Our target is a nuclear transport factor 2 family protein from Nocardia: MTIDDIVYVWICARLDADGGPVVDLFQSDPWEGDDGDGIVGRTIESWWESLSFDGITPAEPGALVDITAVDDLLRVCGYQRLNDWITRTGRSGQTVHSADGQIRIEDIR

We start from this 79-residue minibinder: PIKRERYRRDDFSIIYAFVKEFVKALLGMPPSPEVAIELRAMLKSLDELEKENPNNTPFQARVDELEFQIEDKLELINQ

This is the structural model for those sequences.
């Protein structure tokens, strides 16, 4: 019997994508570090879902939208971000914001 | 409005699956110039896969994550 079944996800937000912001979620299997350091690693499994949203205007053409808008999107869809965004630049020059997240199975719609 | 896409397409590229497994093996090896050569070859392969899939954002995101792992390992080798 499993209490509070949780699906873990790896969140990948690309706010500078052509066509507007896209958030890709992959099912993941995270592990925690010692001393209560929280999640220190994960395996990234299959694609879980992708979220996109219209109507957010960047501060300038081609500029990134505020990452806090992604937190609102995730919360509306039932996801909880578990750690700080890590920002990296992909080889094509796009900015990728990543974090661990979760959703309770009862909240999946 | 929010748009949601689920079960769009799993990672069914045979070439990607092979590259992913080879990279996993290389990431588990001790740092060495030979490992770096192979990892850089895998980066080129992944770049080609992205070019062949320009509108597949979930695939591109998955490729980016693998490339980040490769780049992290290459930084260790360069230390």

The site lies mostly on the target's strands, including W10, C12, R14, D24, F26, I44, R88 and V96, with W47 and R91 in loops. The binder lays its third helix across this surface, while its N-terminal tail follows target residues 47 to 54. Every structure and binding effect here comes from computation, not observation.

## Round 1: E65K+D72T

With E65K+D72T, the binder is predicted to underperform the starting design, our current lead. In helix 3, E65 hydrogen-bonds to the target's W10 and S98, and D72 forms a salt bridge with target R88. The variant has no reliable pose, so we can only suspect that losing these acids matters.

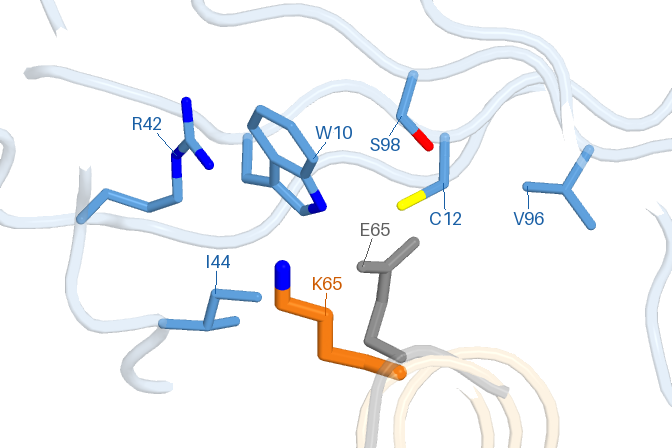
E65K near target W10, I44 and S98, overlaid on the earlier pose, with the old side chain gray, the new orange and target residues blue. Here and below, any dashes link polar atoms that lie close in one sampled model; the discussion ignores those that don't recur across predictions.

## Round 2: P1S+E50M

P1S+E50M improves predicted binding, and we keep both mutations. At the tail's tip, serine preserves proline's backbone hydrogen bond to target D54 and adds another, which may help. In helix 2, E50 only grazes target S92, and methionine finds no lasting partner.

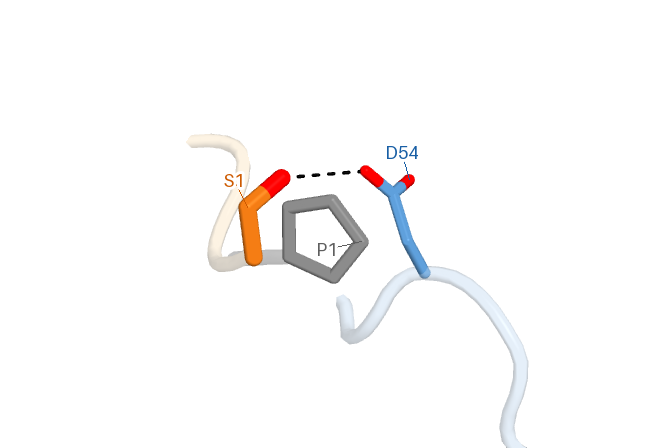
P1S beside target D54.

## Round 3: R4I+R62H

If we introduce R4I+R62H, the prediction is impaired binding. In the tail, isoleucine retains contact with target C77 but gives up arginine's contact with L51 and salt bridge to E49. Histidine in helix 3 still rests against target F26 and I44. The tail also loses backbone bonds to target S50 and S52, a possible cause.

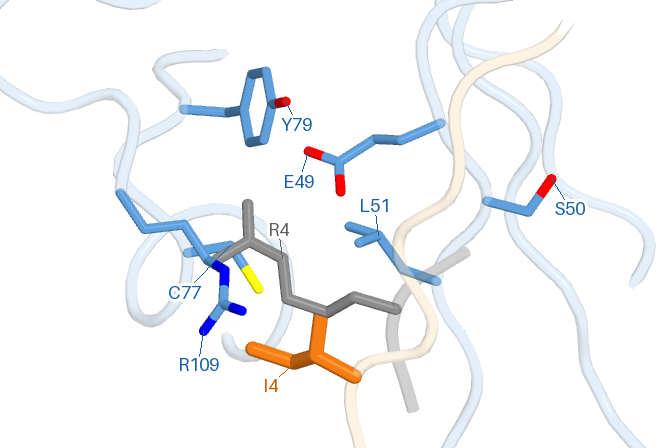
R4I near target E49, L51 and C77.

## Round 4: T57S+A61S

Predicted affinity rises with T57S+A61S, which becomes the current lead. In helix 3, T57 only brushes the target, whereas S57 hydrogen-bonds to target R14 and D24. S61 keeps alanine's contacts with target D24 and F26, adds C12, and also hydrogen-bonds to D24. Small hydroxyl side chains seem well suited to this charged patch.

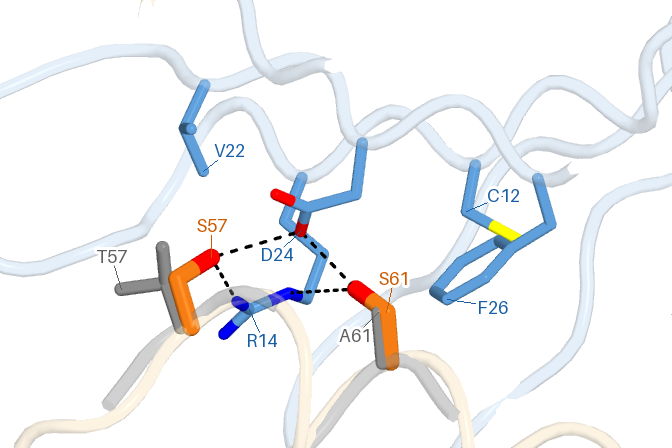
T57S and A61S with target C12, R14, D24 and F26.

## Round 5: E5Y+D10E

The E5Y+D10E variant is expected to engage the target about as strongly as the current lead, which stays. Both new tail residues lie against target W47, and tyrosine also touches S50. Position 5 keeps its backbone bond to target S50, an interaction that needs no particular side chain.

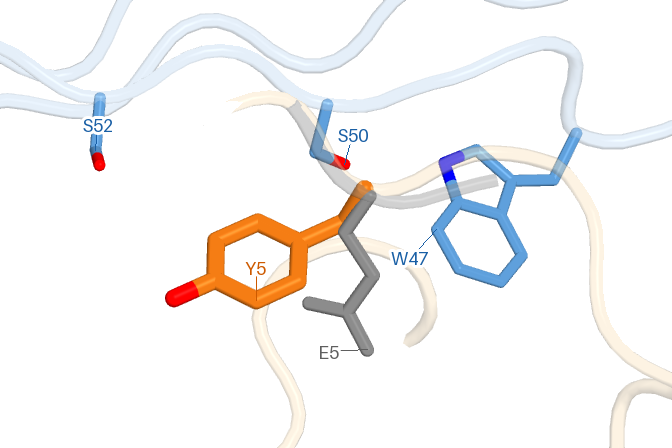
E5Y near target W47 and S50.

## Round 6: K24Y+S57Y

Against the current lead, K24Y+S57Y is predicted to be the weaker binder. In helix 1, position 24 goes from no stable contact to skimming target I44. Y57 loses serine's hydrogen bonds to target R14 and D24. The ring is probably too large to place its hydroxyl where serine does.

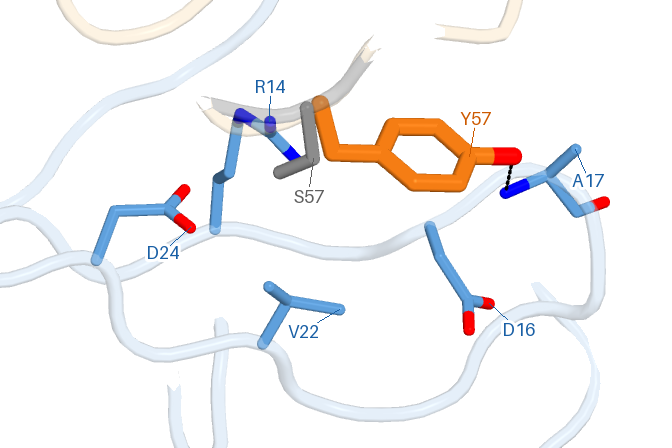
S57Y near target R14, A17 and D24.

## Round 7: K3T+E5V

With K3T+E5V, the modelled binder performs like the current lead, so we adopt neither. The tail's backbone bonds to target S52 and S50 survive, and valine leans on target W47 as glutamate does. The main chain appears to do much of the work here.

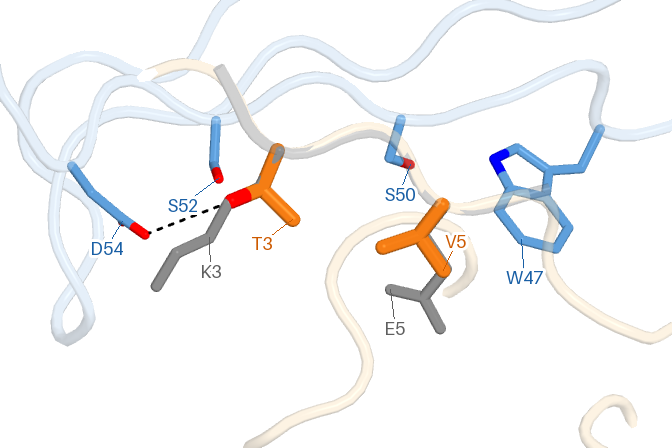
K3T and E5V along target W47, S50 and S52.

## Round 8: D10N+P31N

D10N+P31N improves computed binding, and both carry forward. Both positions lie in binder loops. D10 makes only glancing contact with target S46 and W47, while P31 and the new asparagines have no steady partners. The contacts don't explain this gain.

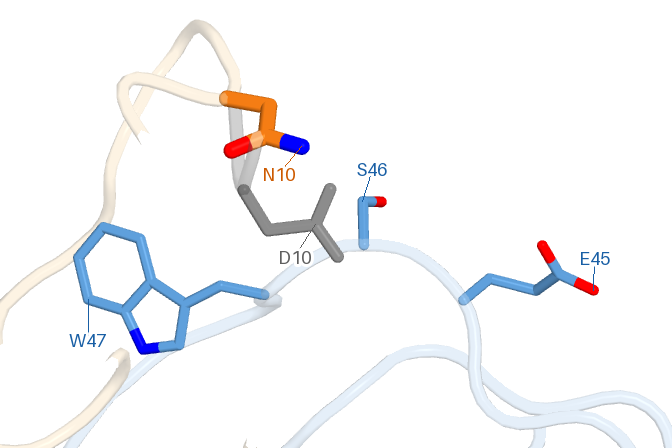
D10N near target S46 and W47.

## Round 9: K3N+E67P

Introduce K3N+E67P, and the prediction is severe impairment. Position 3 loses its backbone bond to target S52. P67 still touches target R91 but cannot form glutamate's salt bridge. Proline also lacks the amide hydrogen a helix needs, so it may distort helix 3.

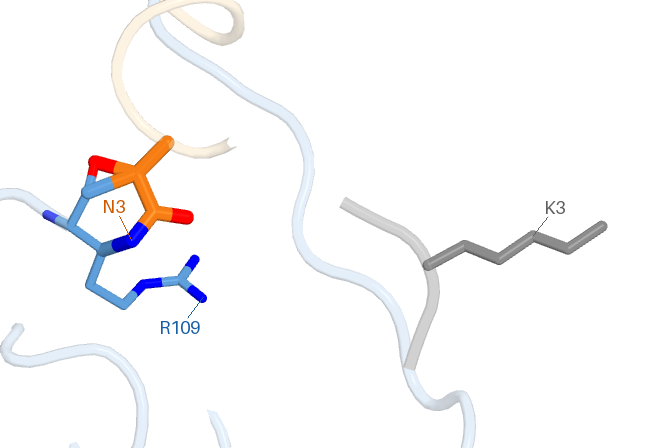
K3N and target R109, with the old binder overlaid on the new pose.

## Round 10: D47E+S61D

Predicted affinity falls sharply with D47E+S61D, and no dependable pose emerges. In the current lead, D47 of helix 2 pairs with target R91, and S61 hydrogen-bonds to target R14 and D24. Glutamate conserves the charge at 47, whereas aspartate at 61 would put one acid beside another, making it the likelier culprit.

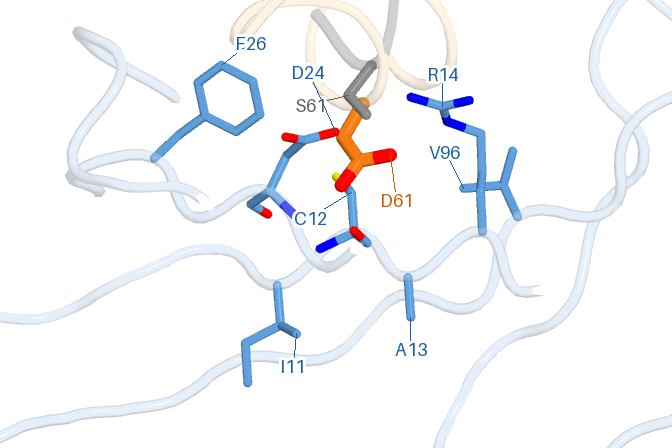
S61D among target C12, R14, D24 and F26, overlaid on the earlier pose.

## Round 11: K3E+F68V

The K3E+F68V variant is expected to bind far less strongly, again without a trustworthy pose. In the current lead, F68 of helix 3 covers target R88, T89, G90 and V96, a surface valine is probably too small to span. Glutamate at 3 could also be repelled by target D54.

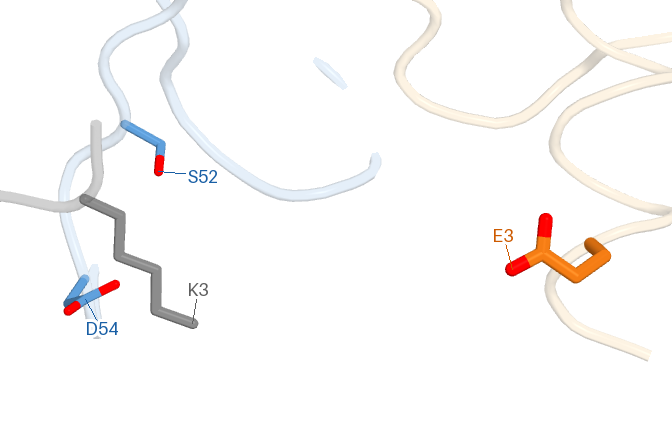
K3E near target S52 and D54, overlaid on the earlier pose.

## Round 12: P58I+Q60Y

Against the current lead, P58I+Q60Y is predicted to bind much more weakly. In helix 3, isoleucine adds target F26 to proline's contact with W47. Q60 scarcely reaches target R14, while tyrosine bonds to it through the backbone and touches Q94. But binder S57 loses a hydrogen bond to R14, so the added bulk may unsettle this end of the helix.

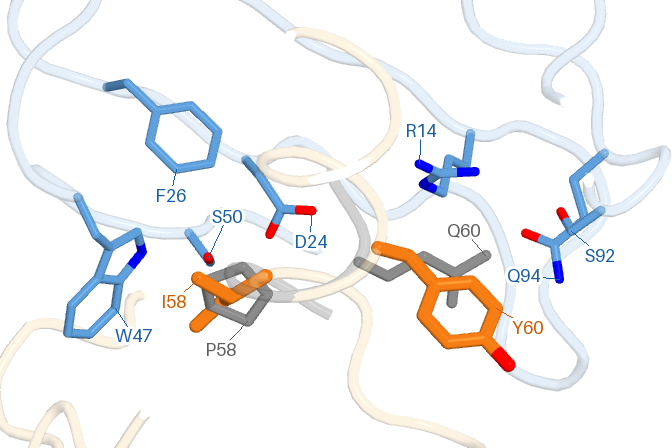
P58I and Q60Y with target R14, F26, W47 and Q94.

## Round 13: Q60A+E65A

With Q60A+E65A, the modelled binder falls far short of the current lead. A65 still touches target W10 and I44 but loses C12 and the hydrogen bonds to W10 and S98. A60 gains a backbone bond to target R14, while binder S57 loses its hold on that arginine. Either loss could contribute.

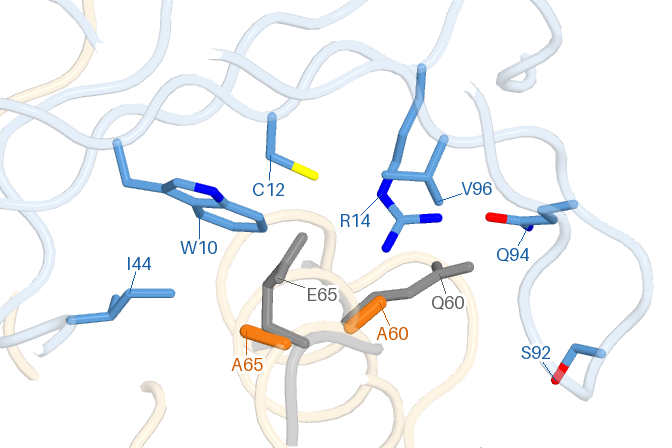
Q60A and E65A with target W10, C12, R14 and I44.

## Round 14: R6Y+F68M

R6Y+F68M makes predicted binding much worse. In the tail, tyrosine trades arginine's salt bridge with target E49 and bond to the R109 backbone for contact with I105. M68 reaches target R88 and V96 but not T89 or G90, suggesting that a flat ring fits better than a flexible chain.

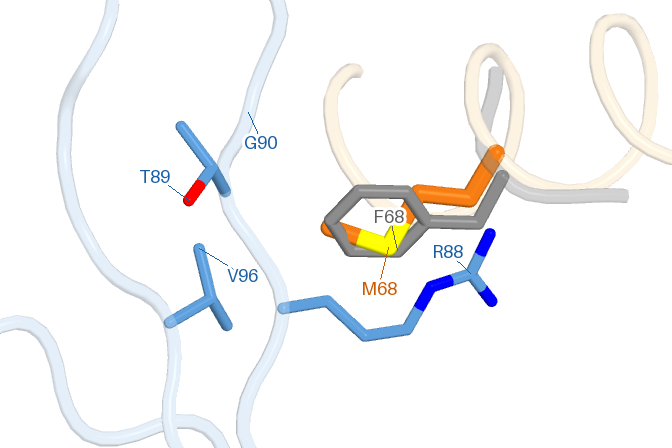
F68M over target R88, T89, G90 and V96.

## Round 15: E5L+E65I

If we introduce E5L+E65I, binding is predicted to suffer. L5 keeps glutamate's contacts, as tyrosine and valine do, so suspicion falls on position 65. Isoleucine there adds target F26 but cannot hydrogen-bond to W10 or S98, and the extra nonpolar contact apparently fails to compensate.

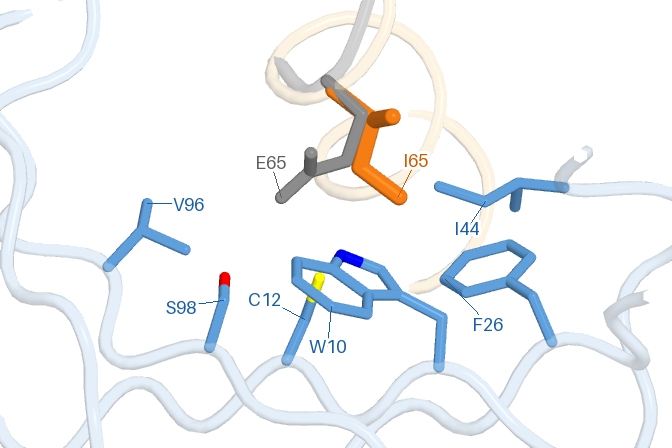
E65I among target W10, C12, F26, I44 and S98.

## Round 16: K3Y+E65R

Computed affinity drops steeply with K3Y+E65R. Y3 preserves the backbone bond to target S52. R65 touches target W10 and I44 without glutamate's hydrogen bonds, and binder R62 loses its grip on I44. Like lysine, alanine and isoleucine, arginine is a poor stand-in for a hydrogen-bond acceptor, which may explain the pattern at 65.

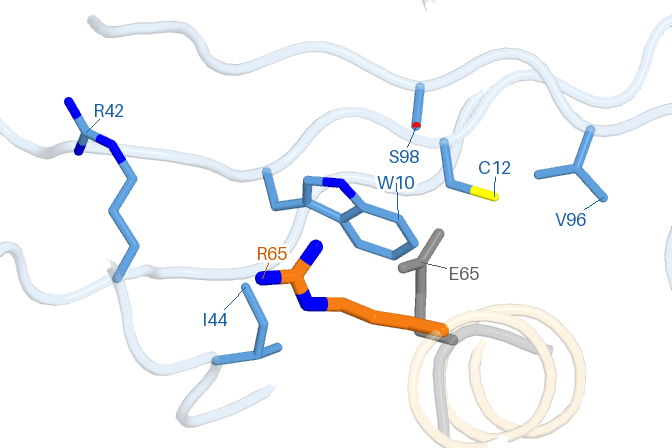
E65R near target W10, I44 and S98.

## Round 17: R4N+D64L

The R4N+D64L variant is predicted to engage the target more strongly, and it becomes the current lead. In helix 3, leucine extends aspartate's contact with target V96 to Q94, plausibly suiting valine's nonpolar surface better. N4 gives up target E49, L51 and C77, the pose shifts, and other tail contacts disappear. So losing the E49 salt bridge need not be costly, though we cannot separate the two mutations' effects.

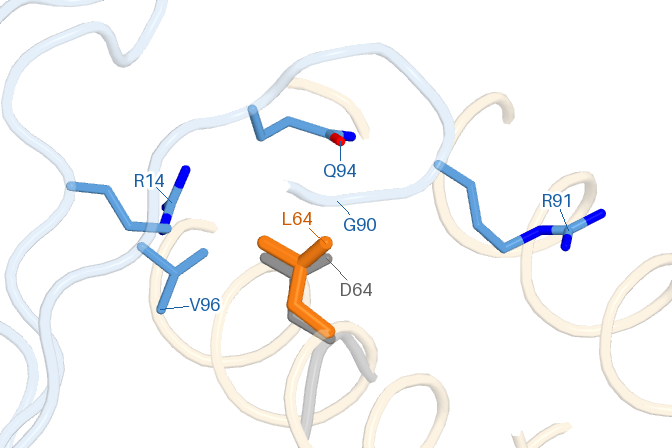
D64L near target Q94 and V96.

## What the target wants

The best design overall carries P1S+R4N+D10N+P31N+E50M+T57S+A61S+D64L: SIKNERYRRNDFSIIYAFVKEFVKALLGMPNSPEVAIELRAMLKSLDELMKENPNNSPFQSRVLELEFQIEDKLELINQ

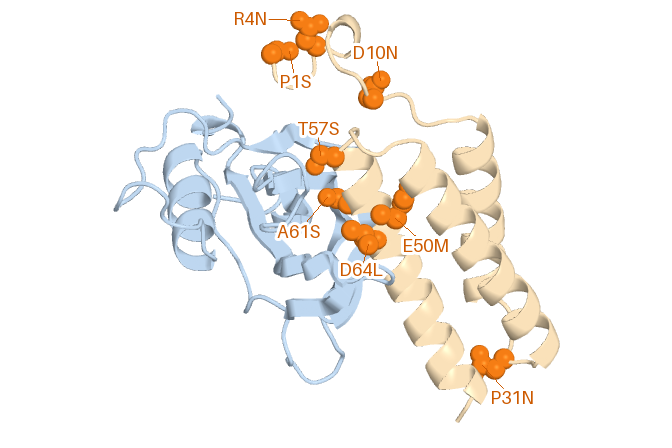
The final complex, with the target pale blue, the binder pale orange and side chains that differ from the start as orange spheres.

This design is predicted to bind far better than the start, through a confidently modelled interface dominated by helix 3. Since mutations come in pairs, individual preferences remain inferences.

The predictions favor serines at binder positions 57 and 61, facing target R14 and D24, leucine at 64 against target Q94 and V96, and phenylalanine at 68 over target R88 to G90. Binder P58 rests on target W47, and R62 on target F26 and I44. They also favor glutamate at 65, beside target W10 and I44, although its hydrogen bonds are absent from the final model.

The target's arginines draw acidic partners: binder D47 and E71 pair with R91, which L43 and E67 also touch, and binder D72 pairs with R88. The tail tolerates varied side chains at position 5 and contributes no steady contacts in the end.

The predictions argue against bulk at 57, 58 and 60, an acid at 61, basic or nonpolar residues at 65, proline at 67, and giving up the aromatic ring at 68.